# A minibinder against the major tail protein: substitutions at a strand-lined interface

The target is a major tail protein, the kind of subunit that stacks to form the tail tube of many bacteriophages. All structures and effects described here were computed, not measured in an experiment.

Target sequence: MSKAKIGLSQFQYATVEDEKTNSEIFKIPGMRSAKLDITNELETIYADDGPYLVIPAGITELKLELGLVDLPTIDKQQMLGVTVESGIERYTKTIKVPDVAVMFRALMDDNKYCYVGLAKGKFNLPGMDLKTKEDKIEVAEDSITGNFVARGEEEDMLFIGREDNKDFKLDAFTKMVFNGEPSPKV

The binder is a single chain of 66 residues.

Starting design: GKTITFYYDLPLSEKIDIKKILREVKDLAKGYDRVRLVFKFKNKDSPDFELTITFNDADKILDYVN

Computed backbone of the complex, before any changes:
């Protein structure tokens, strides 16, 4: 009896300074959703001839809305720049949100994963929308939205790698996302 | 600007041919500034993965697909 794999999993992040990862890679379990929003200019379009999703060149906006079951205090400190004193989360007017690189995976129909990496960006602080409406309070879903930008001389923004491609190597993909290394020769 | 949006329910394993899709919708996109493609990947009982691609210059679609 096969055990079904989790559809979205292995959300990972590391802080980025300049063009390189400055921290170890951290994991947050319990992904609920991932919504990737790409805004693009149609200037140069390459035919899909490799293991990766074809995305036209000229990305001008890249956003990730990430739904998590829980966002632990340590990750709020490390990923969102929240000050933590004696386990107390302090949300100050002058919070400095670090740049992060992120990676996660999505399960494909053949029980193989599609890996998604975003090179450099900042997440907004989590929000809670409270509506008072005739004795009702609506609490917003715990989600954070990250805005991502180009990193390095290659101006990398987005990496997508599929396990069903025989040339795909997860270690190489991970290094591209977190260490800013160029892709293996094609 | 004026946006037209097209929705696709796809398995995640499907290879998406953006050029073919843009060719199919180019006539419907006339008169719009932006074309948005929304791919909703439903993979069984798993959490939803959604991909939205927005093209800011719909007039250039004709140049791209020709």

In the modelled complex, the binder's third strand, roughly F49 to N56, lies along the target strand from A34 to N40, and the two are joined by backbone hydrogen bonds. Side chains of this binder strand also meet the target: F49 rests on L8, A34 and F104, L51 on L36, I38 and L53, and F55 on N40 and L42. E50 forms a salt bridge with the target's K35. Binder loops complete the interface. L12 lies against A106 and M108, S13 hydrogen-bonds to D109, and N43 reaches the backbone of L107. Near the binder's C-terminus, I61 and Y64 cover L42, and Y64 also touches I45.

## 1. F49D

F49 lies on the binder's third strand. The substitution F49D is predicted to be strongly deleterious, so the starting design remained the running best. The phenylalanine had packed against L8, A34 and F104 of the target; with aspartate, the complex could no longer be modelled with confidence. The likely reason is that a charged side chain is poorly suited to a largely nonpolar patch.

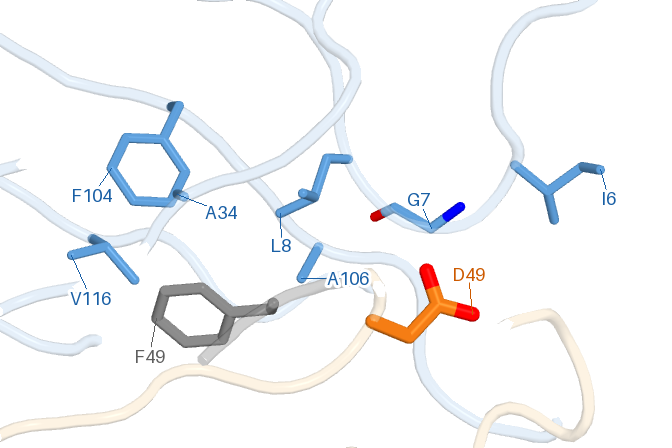
Close-up of F49D, with the old side chain gray, the new one orange and the target's residues blue, including L8, A34 and F104. Only one of the repeated predictions is pictured each time, with dashes for its possible hydrogen bonds; the discussion ignores those that don't recur across predictions.

## 2. I53Q

Position 53 is further along the same strand. I53Q is predicted to be beneficial, and it became the running best. The isoleucine had made only slight contact with the target's I38, whereas the glutamine hydrogen-bonds to N40, a polar partner that probably suits it better. Elsewhere, binder D57 gained contacts with E41 and L42, while I16 lost its contact with L53 and N56 its backbone pairing with N40.

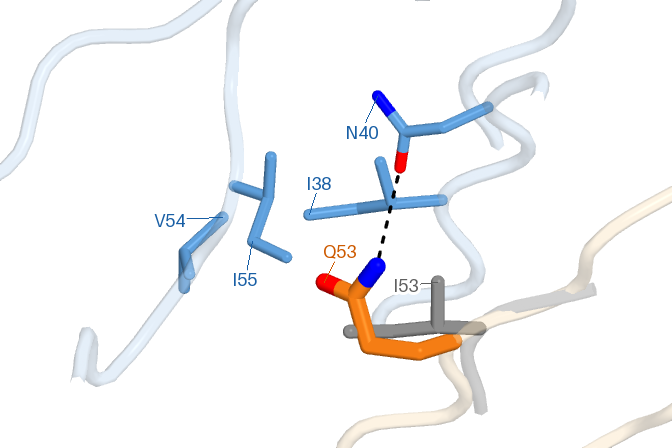
Close-up of I53Q, with the target's I38, N40, V54 and I55.

## 3. F55L

F55 sits near the end of the third strand. In this background F55L is predicted to be strongly deleterious, and the substitution was dropped. The phenylalanine had covered the target's N40, L42 and I45; the leucine only grazed N40 and I45. Its smaller side chain may have left this area underfilled. S13 also lost its contact with M108, and D57 its contacts with E41 and the backbone of L42.

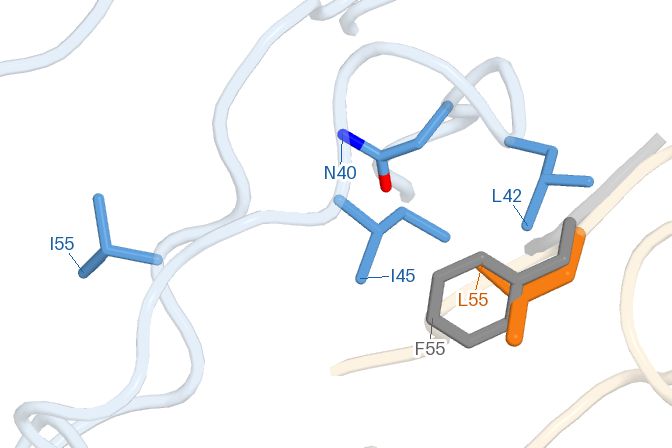
Close-up of F55L, with the target's N40, L42, I45 and I55.

## 4. K15G

K15 belongs to the loop that follows the binder's first strand. K15G brings a predicted loss, so the running best stood. The lysine had lain against the target's P51, and glycine, having no side chain, probably could not replace that contact. S13 and D57 again lost contacts, with M108 and with E41 and L42 respectively.

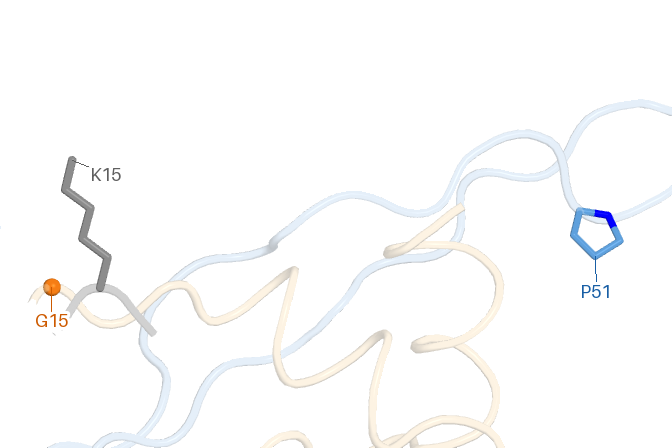
Close-up of K15G, with the target's P51.

## 5. K42Q

K42 is on the binder's second strand. K42Q is predicted to be deleterious and was not kept. Neither the lysine nor the glutamine held a steady contact with the target, so the position itself offers no explanation. The changes lay elsewhere: the backbone of S13 gained a hydrogen bond to R162, while D57 lost its contacts with E41 and L42.

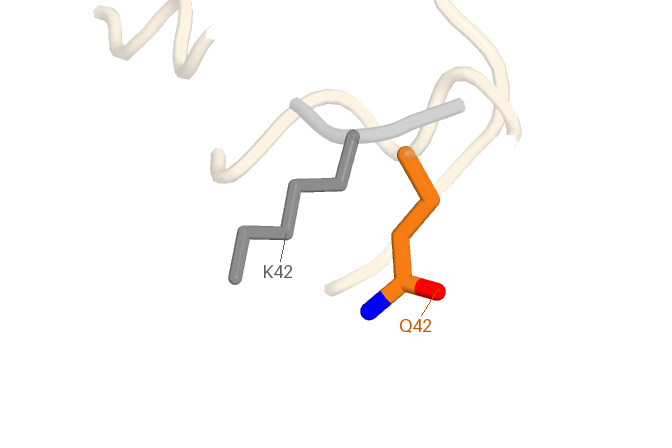
Close-up of K42Q, where no target residue is close enough to be drawn.

## 6. K15G + S46Y

This variant paired K15G with a substitution in the loop before the third strand. Together they are predicted to be strongly deleterious, and the running best was retained. K15 again lost P51. S46 had lightly touched the target's K5 and G7, and the tyrosine only brushed A4, so its added bulk found little to rest on. K15G alone had a smaller predicted loss, which suggests that S46Y did not help, although S46Y was not tested by itself.

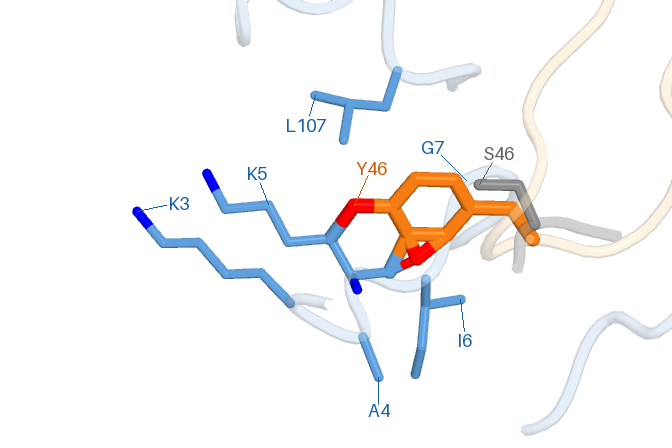
Close-up of S46Y, with target residues including A4, K5 and G7.

## 7. K15G + K42Q

Here two substitutions already seen singly were combined. The pair is predicted to be deleterious, as each was alone, and neither was carried forward. G15 kept only a trace of contact with the target's P51, consistent with its missing side chain, and Q42 again had no steady partner. D57 lost its contacts with E41 and the backbone of L42, and Y64 came away from I45.

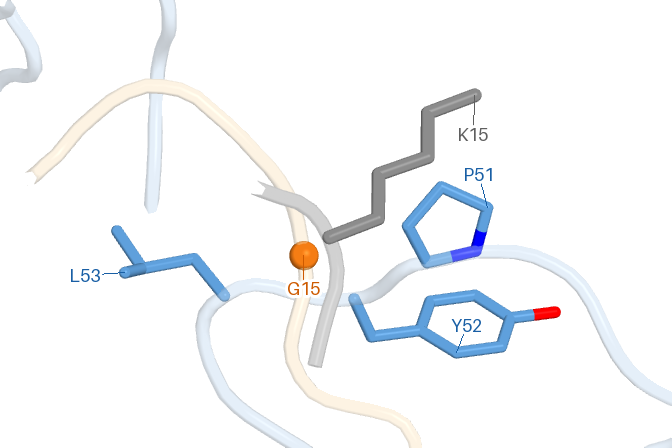
Close-up of K15G in the pair with K42Q, with the target's P51, Y52 and L53.

## 8. I16L + K60E

I16 is in the loop before the first helix, and K60 is near the C-terminus. The two substitutions together are predicted to be deleterious, leaving the running best in place. L16 exchanged faint contacts with P51, Y52 and L53 for packing on V54. K60 had formed a salt bridge with the target's E43; glutamate, which carries the same charge as E43, could not, and lay on L42 instead. That charge reversal is a plausible cause, but the variant does not separate the two effects.

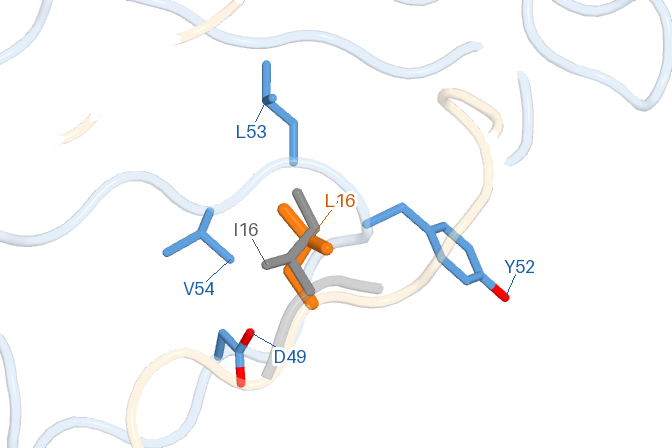
Close-up of I16L, with the target's D49, Y52, L53 and V54.

## 9. I16L + D57F

I16L appeared again, now with a substitution at the end of the third strand. The pair is predicted to be beneficial, and both substitutions entered the running best. L16 touched the target only lightly, at G50 and P51. D57 had been close to E41, which has the same charge; F57 packed on L42 instead. Removing that like charge and adding a nonpolar surface may have helped, though D57F was not tested alone. The binder also shifted on the target. R34 gained a salt bridge with E41, and S13 and N43 gained hydrogen bonds to R162 and M108, while L12 lost A106, S13 lost M108 and E50 lost K35.

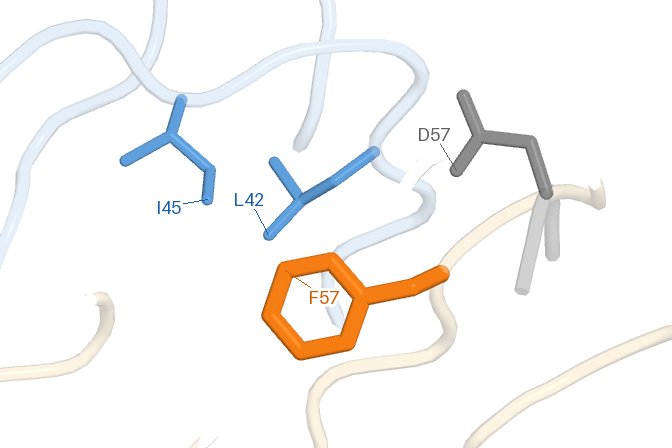
Close-up of D57F, with the old binder laid onto the new pose and the target's L42 and I45.

## 10. L12Y + F55Y

This variant placed tyrosine at two positions, one in the first loop and one on the third strand. The combination is predicted to be strongly deleterious, and the running best did not change. L12 had packed on M108, and Y12 moved to G7 and L107. Y55 kept N40 but lost L42, perhaps because its hydroxyl is less at home beside a nonpolar leucine. The binder shifted, and R34 lost its salt bridge with E41. The two effects cannot be told apart.

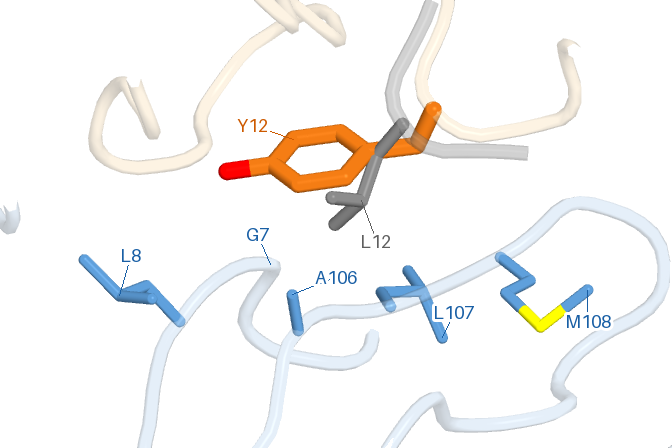
Close-up of L12Y, with the old binder laid onto the new pose and target residues including G7, L107 and M108.

## 11. L51Y

L51 is in the middle of the third strand. L51Y is predicted to be strongly deleterious and was discarded. Both side chains packed on the target's L36 and I38, so the direct contacts do not account for the loss. The binder did shift, however: R34 lost its salt bridge with E41, and N43 lost its packing on M108 and D109. Tyrosine's greater bulk may have been hard to accommodate.

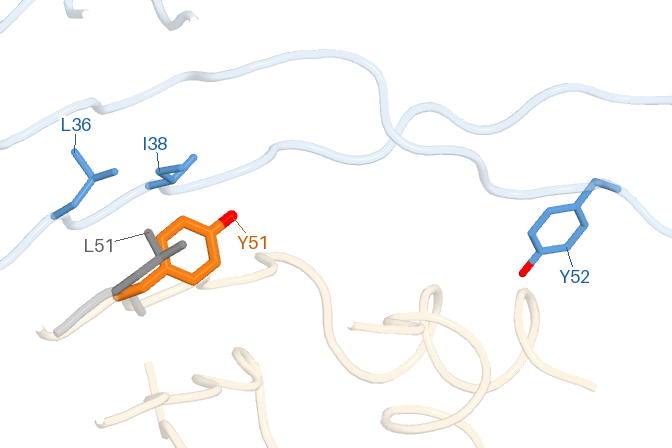
Close-up of L51Y, with the target's L36, I38 and Y52.

## 12. F55L

The substitution from the third variant was tried again, now in a background carrying Q53, L16 and F57. This time F55L is predicted to be beneficial, and it joined the running best. The leucine kept the target's N40 and L42 and added I55. I18 also reached I55, and F41 and L51 reached L53. The smaller nonpolar side chain seems to suit this altered interface, but whether L16, F57 or both made the difference was not isolated.

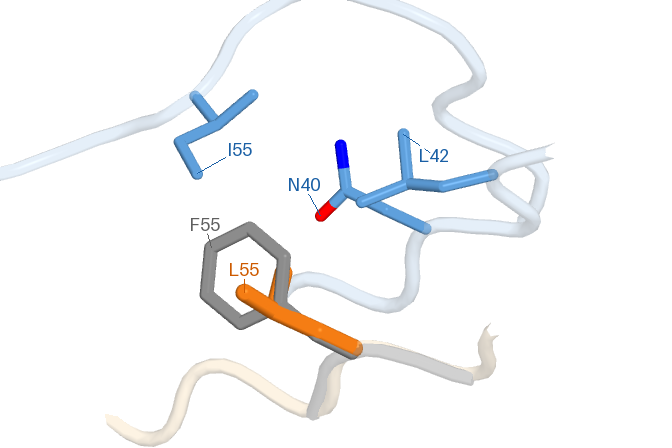
Close-up of F55L in the later background, with the target's N40, L42 and I55.

## 13. K42L

K42, on the second strand, was revisited with a nonpolar residue. K42L is predicted to be neutral and was not carried forward. Lysine and leucine alike only skimmed the target's D109. With so little contact to alter, a negligible effect is unsurprising.

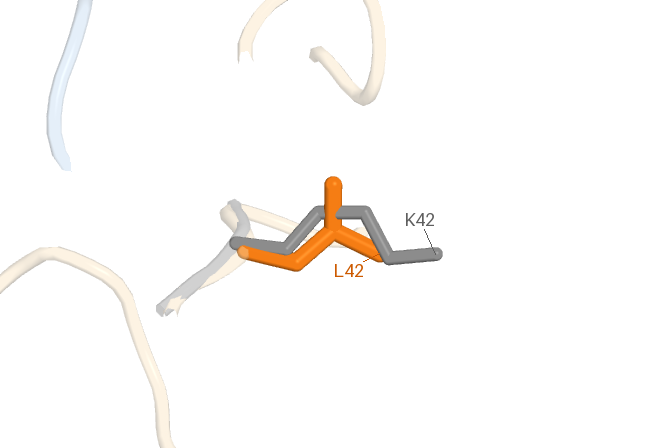
Close-up of K42L, where no target residue is close enough to be drawn.

## 14. N43D

N43 occupies the loop after the second strand. N43D is predicted to be strongly deleterious, so the running best held. The asparagine side chain had hydrogen-bonded to the backbone of L107 and M108 and packed on M108 and D109. Aspartate kept none of these contacts, and the binder shifted. A negative charge near the target's D109 was probably unfavorable. The backbone hydrogen bonds from L12 and S13 to D109 disappeared as well.

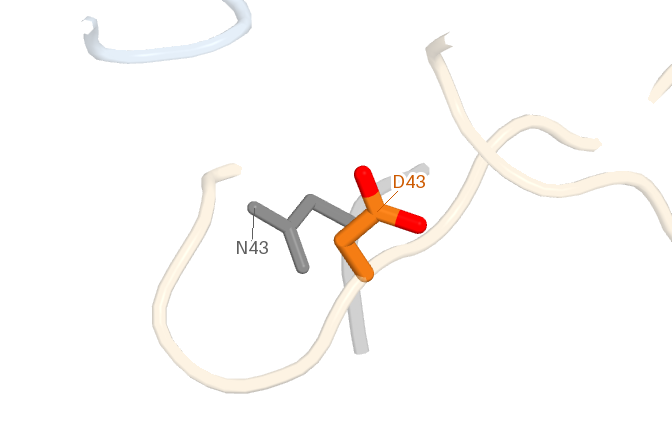
Close-up of N43D, with the old binder laid onto the new pose and no target residue close enough to be drawn.

## 15. D48Y

D48 lies in the loop leading into the third strand. D48Y brings a large predicted loss and was rejected. The aspartate side chain had hydrogen-bonded to the backbone of the target's G7 and L8. Tyrosine packed on S33 instead, and the backbone pairing with A34 persisted. The larger, uncharged side chain evidently did not replace the lost hydrogen bonds in the model. Those from L12 and S13 to D109 were also gone.

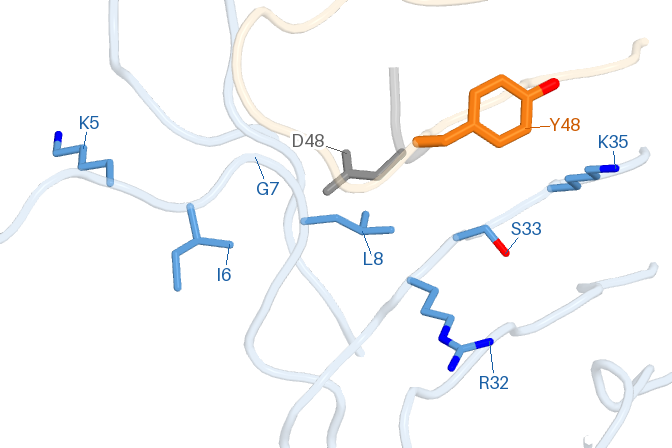
Close-up of D48Y, with target residues including G7, L8 and S33.

## 16. N43Y

Position 43 was tested again, this time with an aromatic residue. N43Y is predicted to be deleterious, and asparagine was kept. Tyrosine packed on the target's M108 and C114 but lost the side-chain hydrogen bonds to the backbone of L107 and M108, which its added surface probably did not offset. K44 gained a backbone hydrogen bond to D109 while L12 lost one, along with its packing on M108.

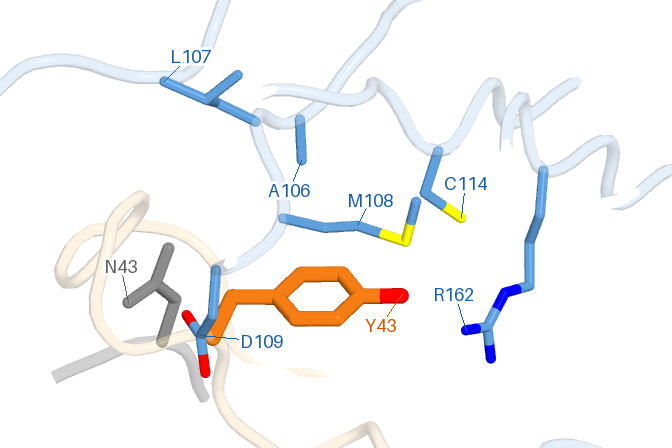
Close-up of N43Y, with target residues including L107, M108, D109 and C114.

## 17. D48E

This variant kept the negative charge at position 48 but lengthened the side chain. D48E is predicted to be strongly deleterious, and D48 was retained. Glutamate packed on the target's R32 and preserved the backbone pairing with A34, yet lost the hydrogen bonds to the backbone of G7 and L8. Charge alone therefore seems insufficient here, and side-chain size probably matters too. L12 and S13 again lost their hydrogen bonds to D109.

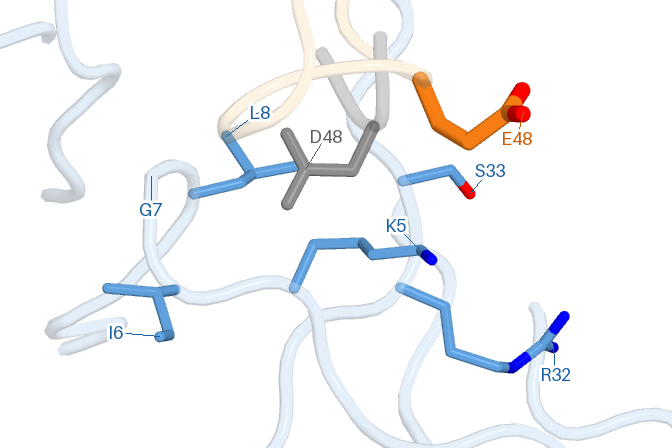
Close-up of D48E, with target residues including G7, L8 and R32.

## The resulting design

The best design overall carries I16L, I53Q, F55L and D57F, and its predicted gain over the starting design is large.

Final design: GKTITFYYDLPLSEKLDIKKILREVKDLAKGYDRVRLVFKFKNKDSPDFELTQTLNFADKILDYVN

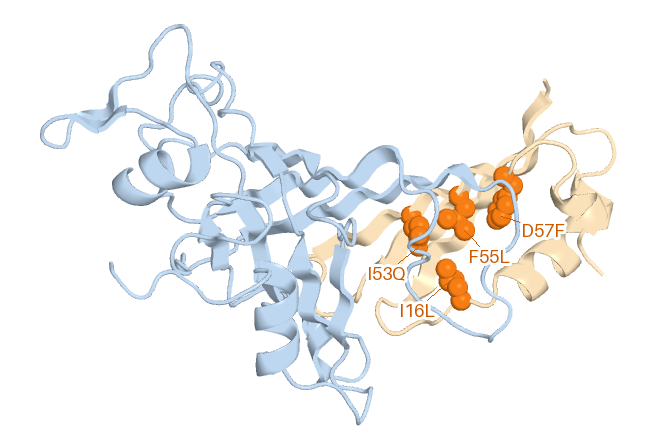
The whole final complex, with the target in pale blue, the binder in pale orange and the side chains that differ from the start as orange spheres.

## What this target wants from a binder

The predictions favor a binder strand paired with the target strand from A34 to N40, though no variant tested that pairing directly. Position 49 calls for a nonpolar side chain against L8, A34 and F104, and a charge there should be avoided. Position 51 favors leucine over tyrosine. At position 53, glutamine suits N40 better than isoleucine does.

The strand's far end depends on context. Phenylalanine at 57 appears to suit L42 better than an acid beside E41, though it was tested only with I16L. Leucine at 55 was favored only after those two changes, and tyrosine there came only as part of an unfavorable pair.

In the loops, the predictions favor keeping D48, whose side chain holds the backbone of G7 and L8; neither a longer acid nor an aromatic replaced it. N43 does a similar job at L107 and M108, and both an acid and an aromatic were unfavorable. K15 is worth keeping for its contact with P51. A positive charge at 60 looks sensible opposite E43, although its reversal was tested only alongside I16L. Position 42 touches little and offers no clear rule: glutamine was unfavorable in one background, and leucine was neutral in another.